Side chains at the interface of a nanobody and a STAS domain protein

The starting design was a nanobody (VHH) that sat against a helix and the neighbouring loops of a STAS domain-containing protein from Polynucleobacter.

Target sequence: MPYTLPSTLTQQNALAVEADGLRDLAKLERVDCAALSDFDSSALAVLIAWQKKLRQVQRELILVSPPPKLCVLAQVYGVAELLGTPAA

Starting nanobody: QVQLQESGGGLVQPGGSLRLSCAASGRISSSDYMSWFRQAPGKEREFVATADYDGSSTFYADSVQGRFTVSRDNAKNTVYLQMNSLKPEDTAVYYCAILRVLSSTSLREYWGQGTQVTVSS

The predicted pose of the binder on its target:
């Protein structure tokens, strides 16, 4: 089963979402971003934390349907390659 | 093809304000993000602020949050950066960019020529 991101992922709930995803690393090999619509750079922080943890156990974070806004943020913060989002 | 022209840079004292403009020509997509970056001497270019096409979603680098405001005038295809409470560390060449997501694997960048901002006492 994939891990489904909530529609809102901001500073307010980022730590909780981060912890929740870490309960089952296998789900993070398929993160469904389709519902994500209200977010800030905290969303990147969560995804980065997940990718680092996955790589410690030789797995990869895979994002499904990342919204264009998230891809732009990943590019401007220089983490597009780390997260597997579109890069220039 | 998109061309970008920045203006509004200059010399200002600490605590002062400047308003930068970036006029876009050519075809602008509703999926385009207009962004501001800056590059100080001897440093790497860094992100400052971005807005989606209709201005409904904006983001700022932590170092400028609360001091800078990005806004748009779609009738003029122009994005603005209002810079308040300027500090010497804001001194840089400021660049306007359009970021366009083309696919799940491809993103296109269009860049302006830059405008100098100098904050000095």
């Amino acid at each position: 089963m994939p891990y489904t991101l909530p529609s809102t992922l901001t500073q307010q709930n980022a730590l909780a979402v981060e912890a929740d995803g870490l309960r089952d690393l296998a789900k993070l090999e398929r993160v469904d971003c389709a519902a994500l619509s209200d977010f800030d750079s905290s969303a990147l922080a969560v995804l980065i934390a997940w990718q680092k943890k996955l790589r410690q156990v030789q797995r990869e974070l895979i994002l499904v349907s990342p919204p264009p806004k998230l891809c732009v943020l990943a590019q401007v913060y220089g983490v597009a390659e780390l997260l597997g989002t579109p890069a220039a | 093809q998109v061309q970008l022209q920045e203006s509004g840079g200059g010399l200002v004292q600490p605590g002062g304000s400047l308003r930068l403009s970036c006029a876009a020509s050519g075809r602008i997509s509703s999926s385009d993000y207009m962004s501001w970056f800056r590059q100080a001497p001897g440093k790497e270019r860094e992100f400052v602020a971005t807005a989606d096409y209709d201005g409904s979603s904006t983001f700022y680098a932590d170092s400028v949050q609360g001091r800078f405001t990005v806004s748009r005038d779609n009738a003029k295809n122009t994005v603005y950066l209002q810079m308040n409470s300027l500090k010497p560390e804001d001194t840089a060449v400021y660049y306007c960019a359009i970021l366009r997501v083309l696919s799940s694997t491809s993103l296109r960048e269009y860049w302006g020529q830059g405008t100098q901002v100098t904050v000095s006492s």

Residues are numbered sequentially along each chain, without an antibody numbering scheme, and all mutations were in the binder. Every structure and binding effect described here was computed, and none was measured.

In CDR1, binder Y33 lay against target K69 and V72. In CDR2, S57 hydrogen-bonded to target K69, and F59 rested on target D40 and L73. Framework residues F37 and F47 both met target V76. In CDR3, L99 contacted target V72 and Q75, V101 met target P68, and L107 lay across target Q75, P86 and A87. Binder E109 hydrogen-bonded to target Q75 and leaned on target A88.

Trial 1, L99I, gave much lower predicted affinity. Leucine had rested on target V72 and Q75, whereas the variant could not be placed reliably. Isoleucine has the same volume but branches nearer the backbone, so shape probably mattered here as well as hydrophobicity.

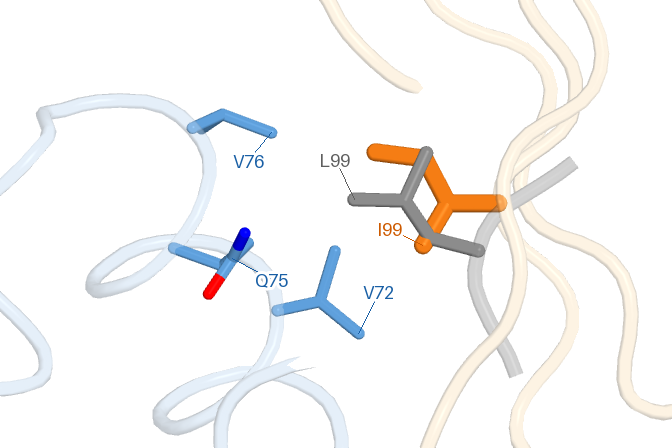
L99I beside target V72, Q75 and V76, with the old side chain gray, the new one orange and target residues blue. These views use one predicted model apiece and draw its polar contacts as dashes; the discussion ignores those that don't recur across predictions.

Trial 2, S106R/L107D, was predicted to weaken binding greatly. Serine had grazed target P86, and leucine had covered target Q75, P86 and A87. No dependable pose remained. A carboxylate in place of a packed leucine could be costly to desolvate, although the arginine may also have contributed.

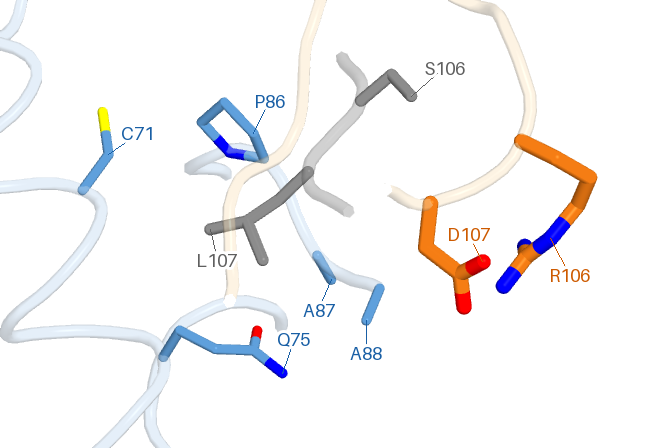
S106R/L107D laid onto the earlier pose, near target Q75, P86 and A87.

Trial 3, S106D, was predicted to be strongly deleterious. The arrangement of the complex became uncertain, a result that serine's faint contact with target P86 did not explain.

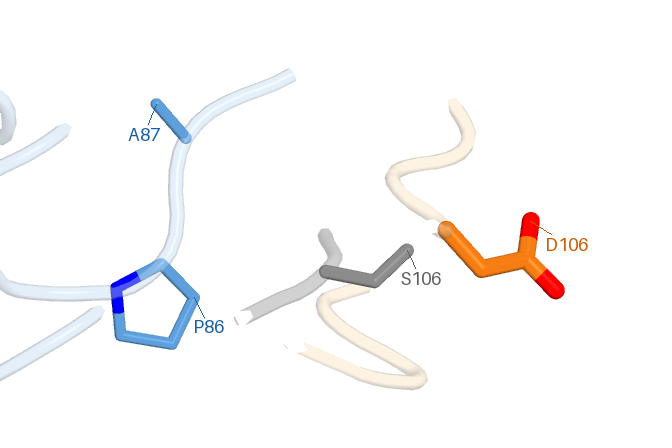
S106D laid onto the earlier pose, near target P86 and A87.

In trial 4, F59Y, the modelled interaction got much weaker. Phenylalanine had sat against target D40 and L73, and the variant had no convincing placement. Tyrosine adds only a hydroxyl, which may have lacked room or a suitably positioned partner.

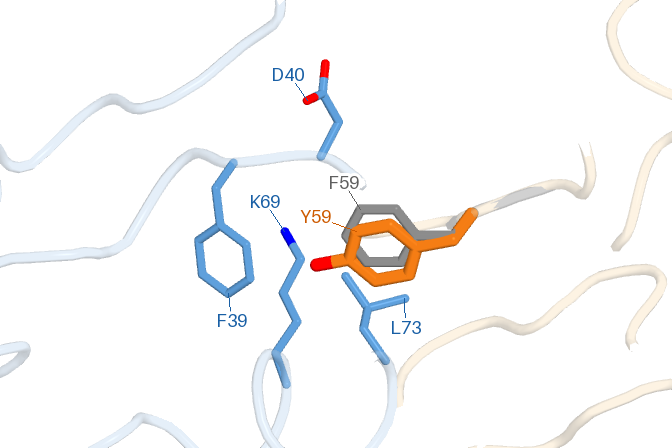
F59Y laid onto the earlier pose, near target D40, K69 and L73.

Trial 5, F59L/S104T, lowered predicted affinity sharply. It replaced the ring on target D40 and L73, along with a serine that brushed target P86, and left the pose in doubt. Leucine may have filled the ring's space poorly, but the mutations were not tested separately.

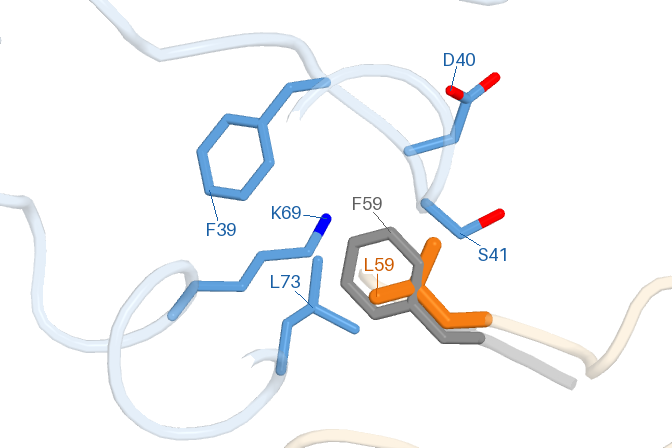
F59L with target D40, K69 and L73.

Trial 6, E109T, was predicted to strengthen binding and became the running best. Threonine gave up the hydrogen bond to target Q75 and only skimmed target A88. Binder S57 also lost its hydrogen bond to target K69, and binder L107 its packing on target A87. These losses did not explain the gain, though a glutamate can cost more to desolvate than its hydrogen bond repays.

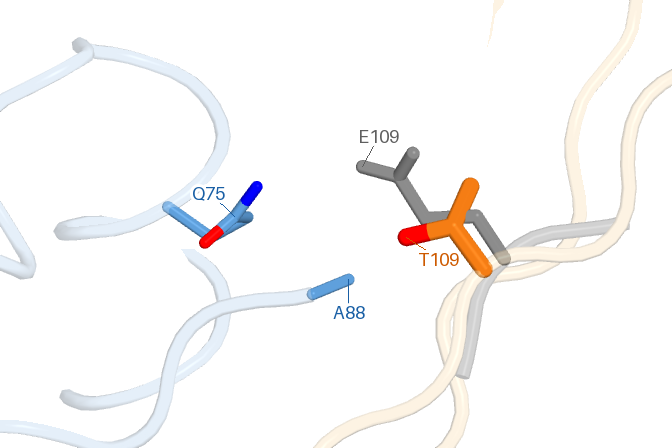
E109T with target Q75 and A88.

Trial 7, Y33F/V101I, gave much lower predicted affinity than the running best. F33 kept target K69 and V72 and added P68, while I101 kept target P68 and added V72. Elsewhere, binder F59 reached target S41 and binder L107 formed a backbone-to-backbone hydrogen bond with target A87, but binder L99 came off target Q75. That loss, the missing tyrosine hydroxyl or crowding may have outweighed the added contacts.

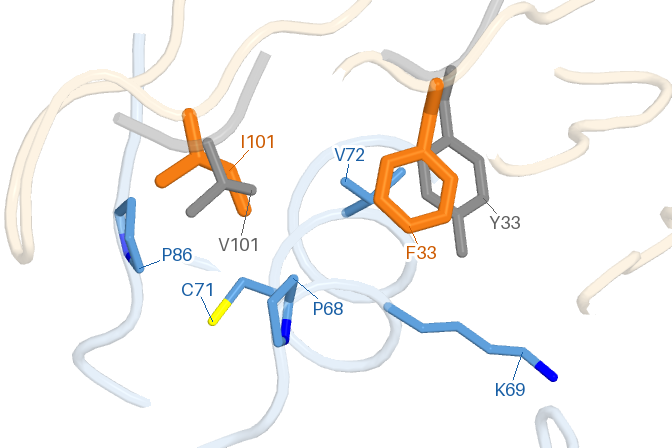
Y33F/V101I with target P68, K69 and V72.

Trial 8, Y33A/S104K, was predicted to be highly deleterious. Alanine removed the ring lying on target K69 and V72, lysine put a charge where serine had grazed target P86, and no trustworthy pose emerged. Lost aromatic packing was a plausible cause, though not an isolated one.

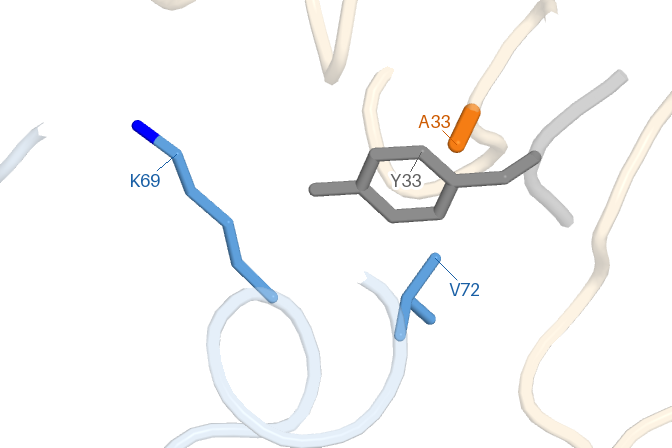
Y33A with target K69 and V72.

With trial 9, S104M, the modelled interaction got far weaker. Serine had scarcely reached target P86, yet the variant could not be positioned with confidence. A small polar residue may have suited the shape of CDR3, but the contacts offered no clear explanation.

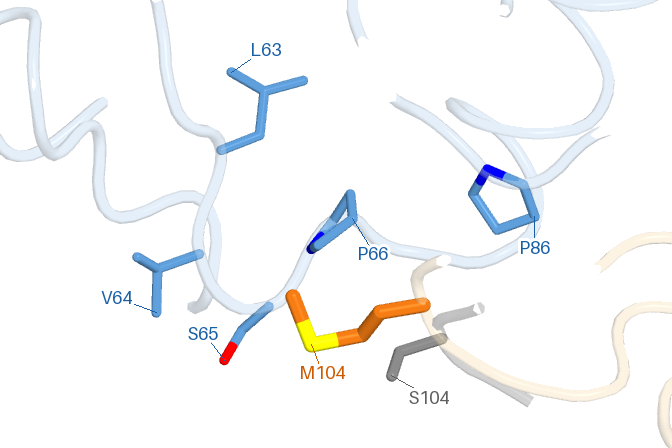
S104M with target L63, V64, S65, P66 and P86.

Trial 10, Y33W/R108K, was predicted to be beneficial, and both mutations joined E109T in the running best. Tryptophan kept the contacts with target K69 and V72, and lysine lightly touched target A88, where arginine had made no lasting contact. Binder L99 no longer rested on target V72. The broader indole may have covered the valine and the hydrocarbon part of target K69 better, but the gain belonged to the pair.

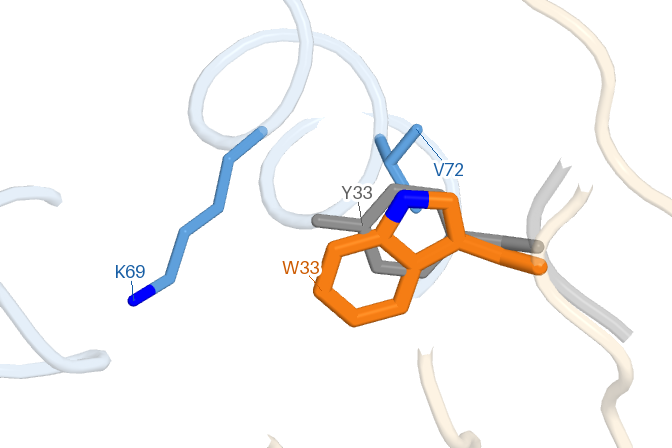
Y33W with target K69 and V72.

Trial 11, L107F, was predicted to weaken binding severely. Leucine had fitted against target Q75 and P86, and with phenylalanine the complex had no well-defined arrangement. The rigid ring was perhaps too bulky for that space.

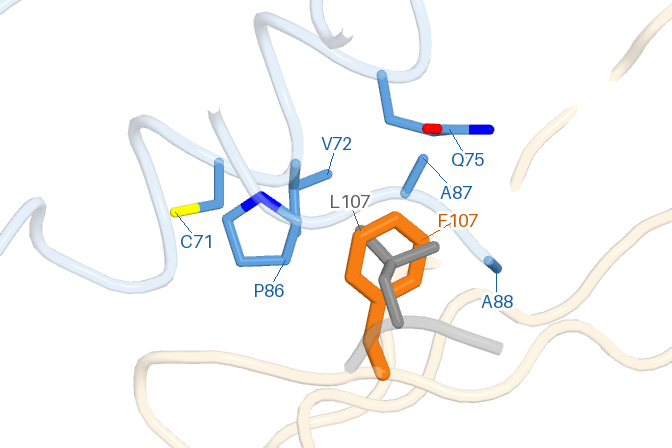
L107F with target C71, Q75 and P86.

In trial 12, L107I, predicted affinity was lower. Isoleucine settled against target C71 and V72 instead of Q75 and P86. Moving the branch point apparently favored the target's helix at the expense of its C-terminal loop, whereas leucine had bridged the two.

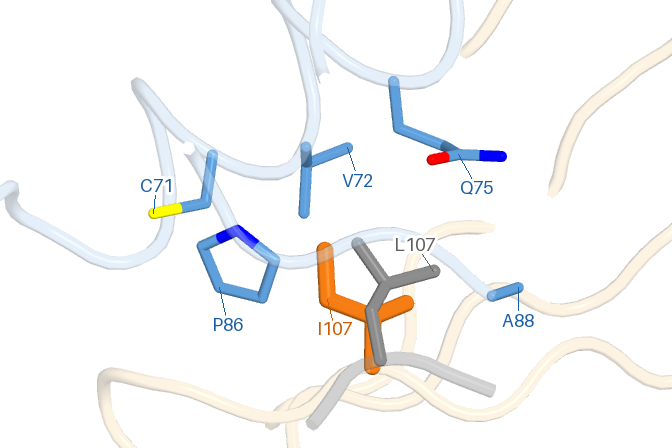
L107I with target C71, V72, Q75 and P86.

Trial 13, F59I, made the modelled interaction much weaker. In the running best, phenylalanine spanned target D40, K69 and L73. Isoleucine kept target K69 and L73 but lost D40, and binder L99 lost target Q75. The ring's reach seemed important for joining the target's loop to its helix.

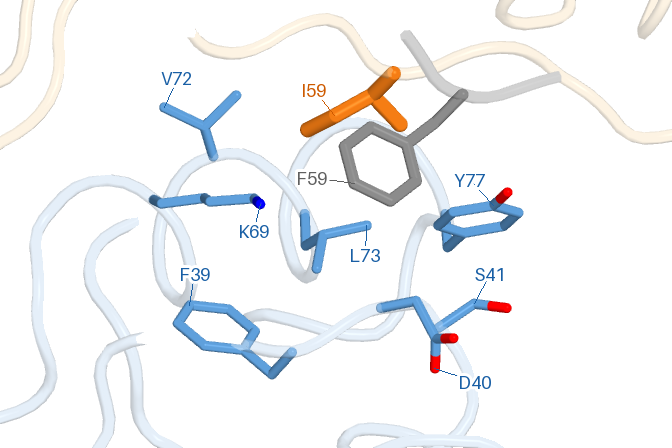
F59I with target D40, K69 and L73.

Trial 14, S57D/L99P, was predicted to be strongly deleterious. Serine had only brushed target K69, while leucine had lain on target Q75. Aspartate could in principle pair with that lysine, but there was no reliable pose to support this. Proline may have both removed packing and distorted CDR3, although its effect was not isolated.

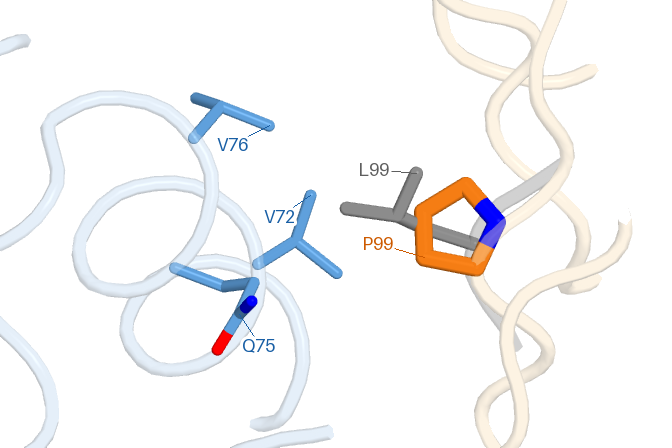
L99P laid onto the earlier pose, near target V72, Q75 and V76.

Trial 15, V101W, left predicted affinity far lower. Valine had made a compact nonpolar contact with target P68, and the variant's placement was uncertain. The much larger indole probably did not fit there.

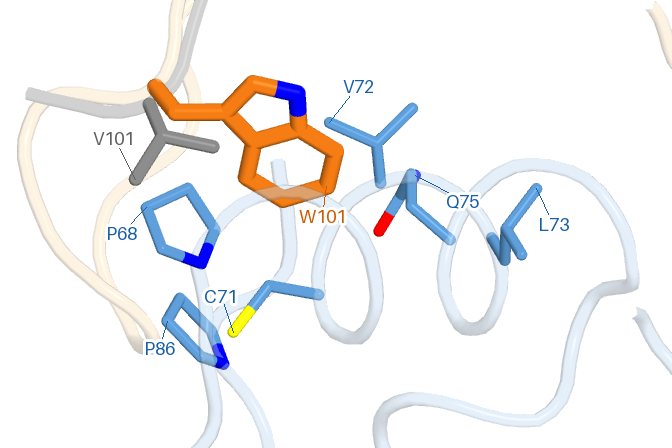
V101W laid onto the earlier pose, near target P68, C71 and V72.

Trial 16, W33Y/T109R, was predicted to weaken binding greatly. It shrank the ring on target K69 and V72 and put a long, charged side chain where threonine had skimmed target A88. No credible pose resulted. Since tyrosine had been compatible with earlier poses, arginine was a reasonable suspect, but either mutation could have contributed.

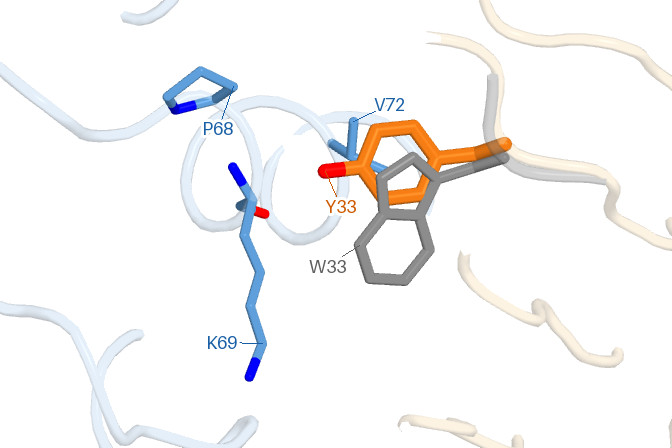
W33Y laid onto the earlier pose, near target P68, K69 and V72.

In trial 17, L107R/K108W, the modelled interaction got far weaker. Leucine had lain on target Q75 and P86, with lysine just reaching target A88, and the variant could not be placed dependably. Charge at a packing position, bulk beside it, or both may have disturbed this part of CDR3.

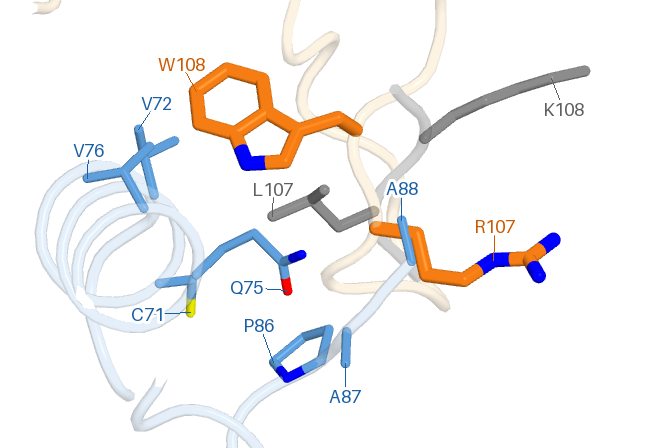
L107R/K108W laid onto the earlier pose, near target Q75, P86 and A88.

Trial 18, W33Y/K108A, gave much lower predicted affinity. Tyrosine still met target K69 and V72, but alanine lost the light touch on target A88, and a backbone hydrogen bond from binder Y60 to target Y77 disappeared. The loss away from the mutated sites suggested a shift in how the nanobody sat, without showing which mutation caused it.

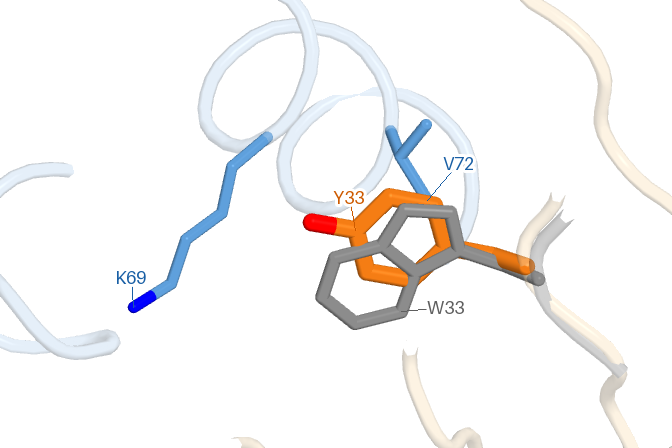
W33Y with target K69 and V72.

Trial 19, D54S, gave higher predicted affinity and became the running best. Neither residue at this CDR2 position made a persistent contact with the target, so the contacts did not account for the gain. Removing a negative charge may have acted indirectly, through loop shape or electrostatics.

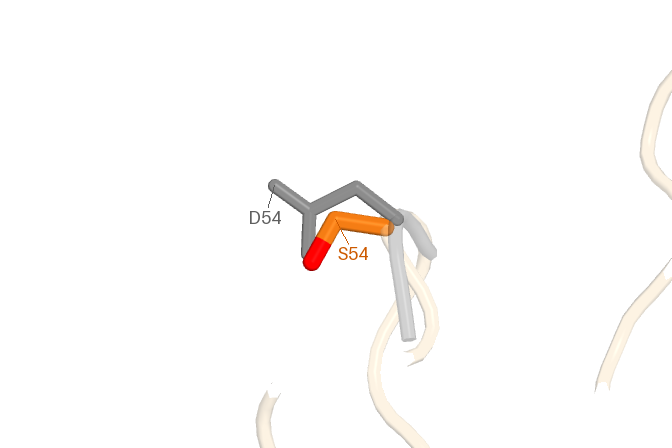
D54S, with no target residue close enough to be drawn.

The best design overall carried Y33W/D54S/R108K/E109T. Its predicted affinity was much higher than that of the start, and its interface was modelled with confidence.

Final nanobody: QVQLQESGGGLVQPGGSLRLSCAASGRISSSDWMSWFRQAPGKEREFVATADYSGSSTFYADSVQGRFTVSRDNAKNTVYLQMNSLKPEDTAVYYCAILRVLSSTSLKTYWGQGTQVTVSS

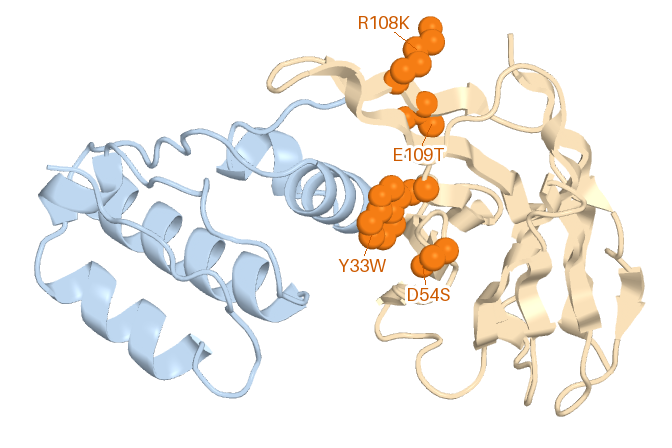
The whole final complex, with the target pale blue, the binder pale orange and the side chains that differ from the start as orange spheres.

The predictions favored a binder that covered the target's helical surface from P68 to Y77 with closely fitted aromatic and aliphatic side chains. Binder position 33 appeared to suit a large aromatic residue over target K69 and V72, although tryptophan's benefit was seen only together with binder K108. Position 59 favored phenylalanine, spanning target D40, K69 and L73. The unmutated framework also took part, with binder F37 and F47 on target V76, F47 on target Y77, and a backbone hydrogen bond from binder Y60 to that same tyrosine.

In CDR3, the predictions favored leucine at 99 against target Q75, a compact valine at 101 against target P68, and leucine at 107 across target C71, Q75 and P86. Outside this core they favored small, uncharged polar residues, namely serine at binder positions 54, 104 and 106 and threonine at 109. They argued against isoleucine at 59, 99 or 107, a hydroxyl on the ring at 59, aromatic bulk at 101 or 107, methionine at 104 and aspartate at 106. For this target, the modelled interaction seemed to depend more on the exact shape of each packing side chain than on added size or extra contacts.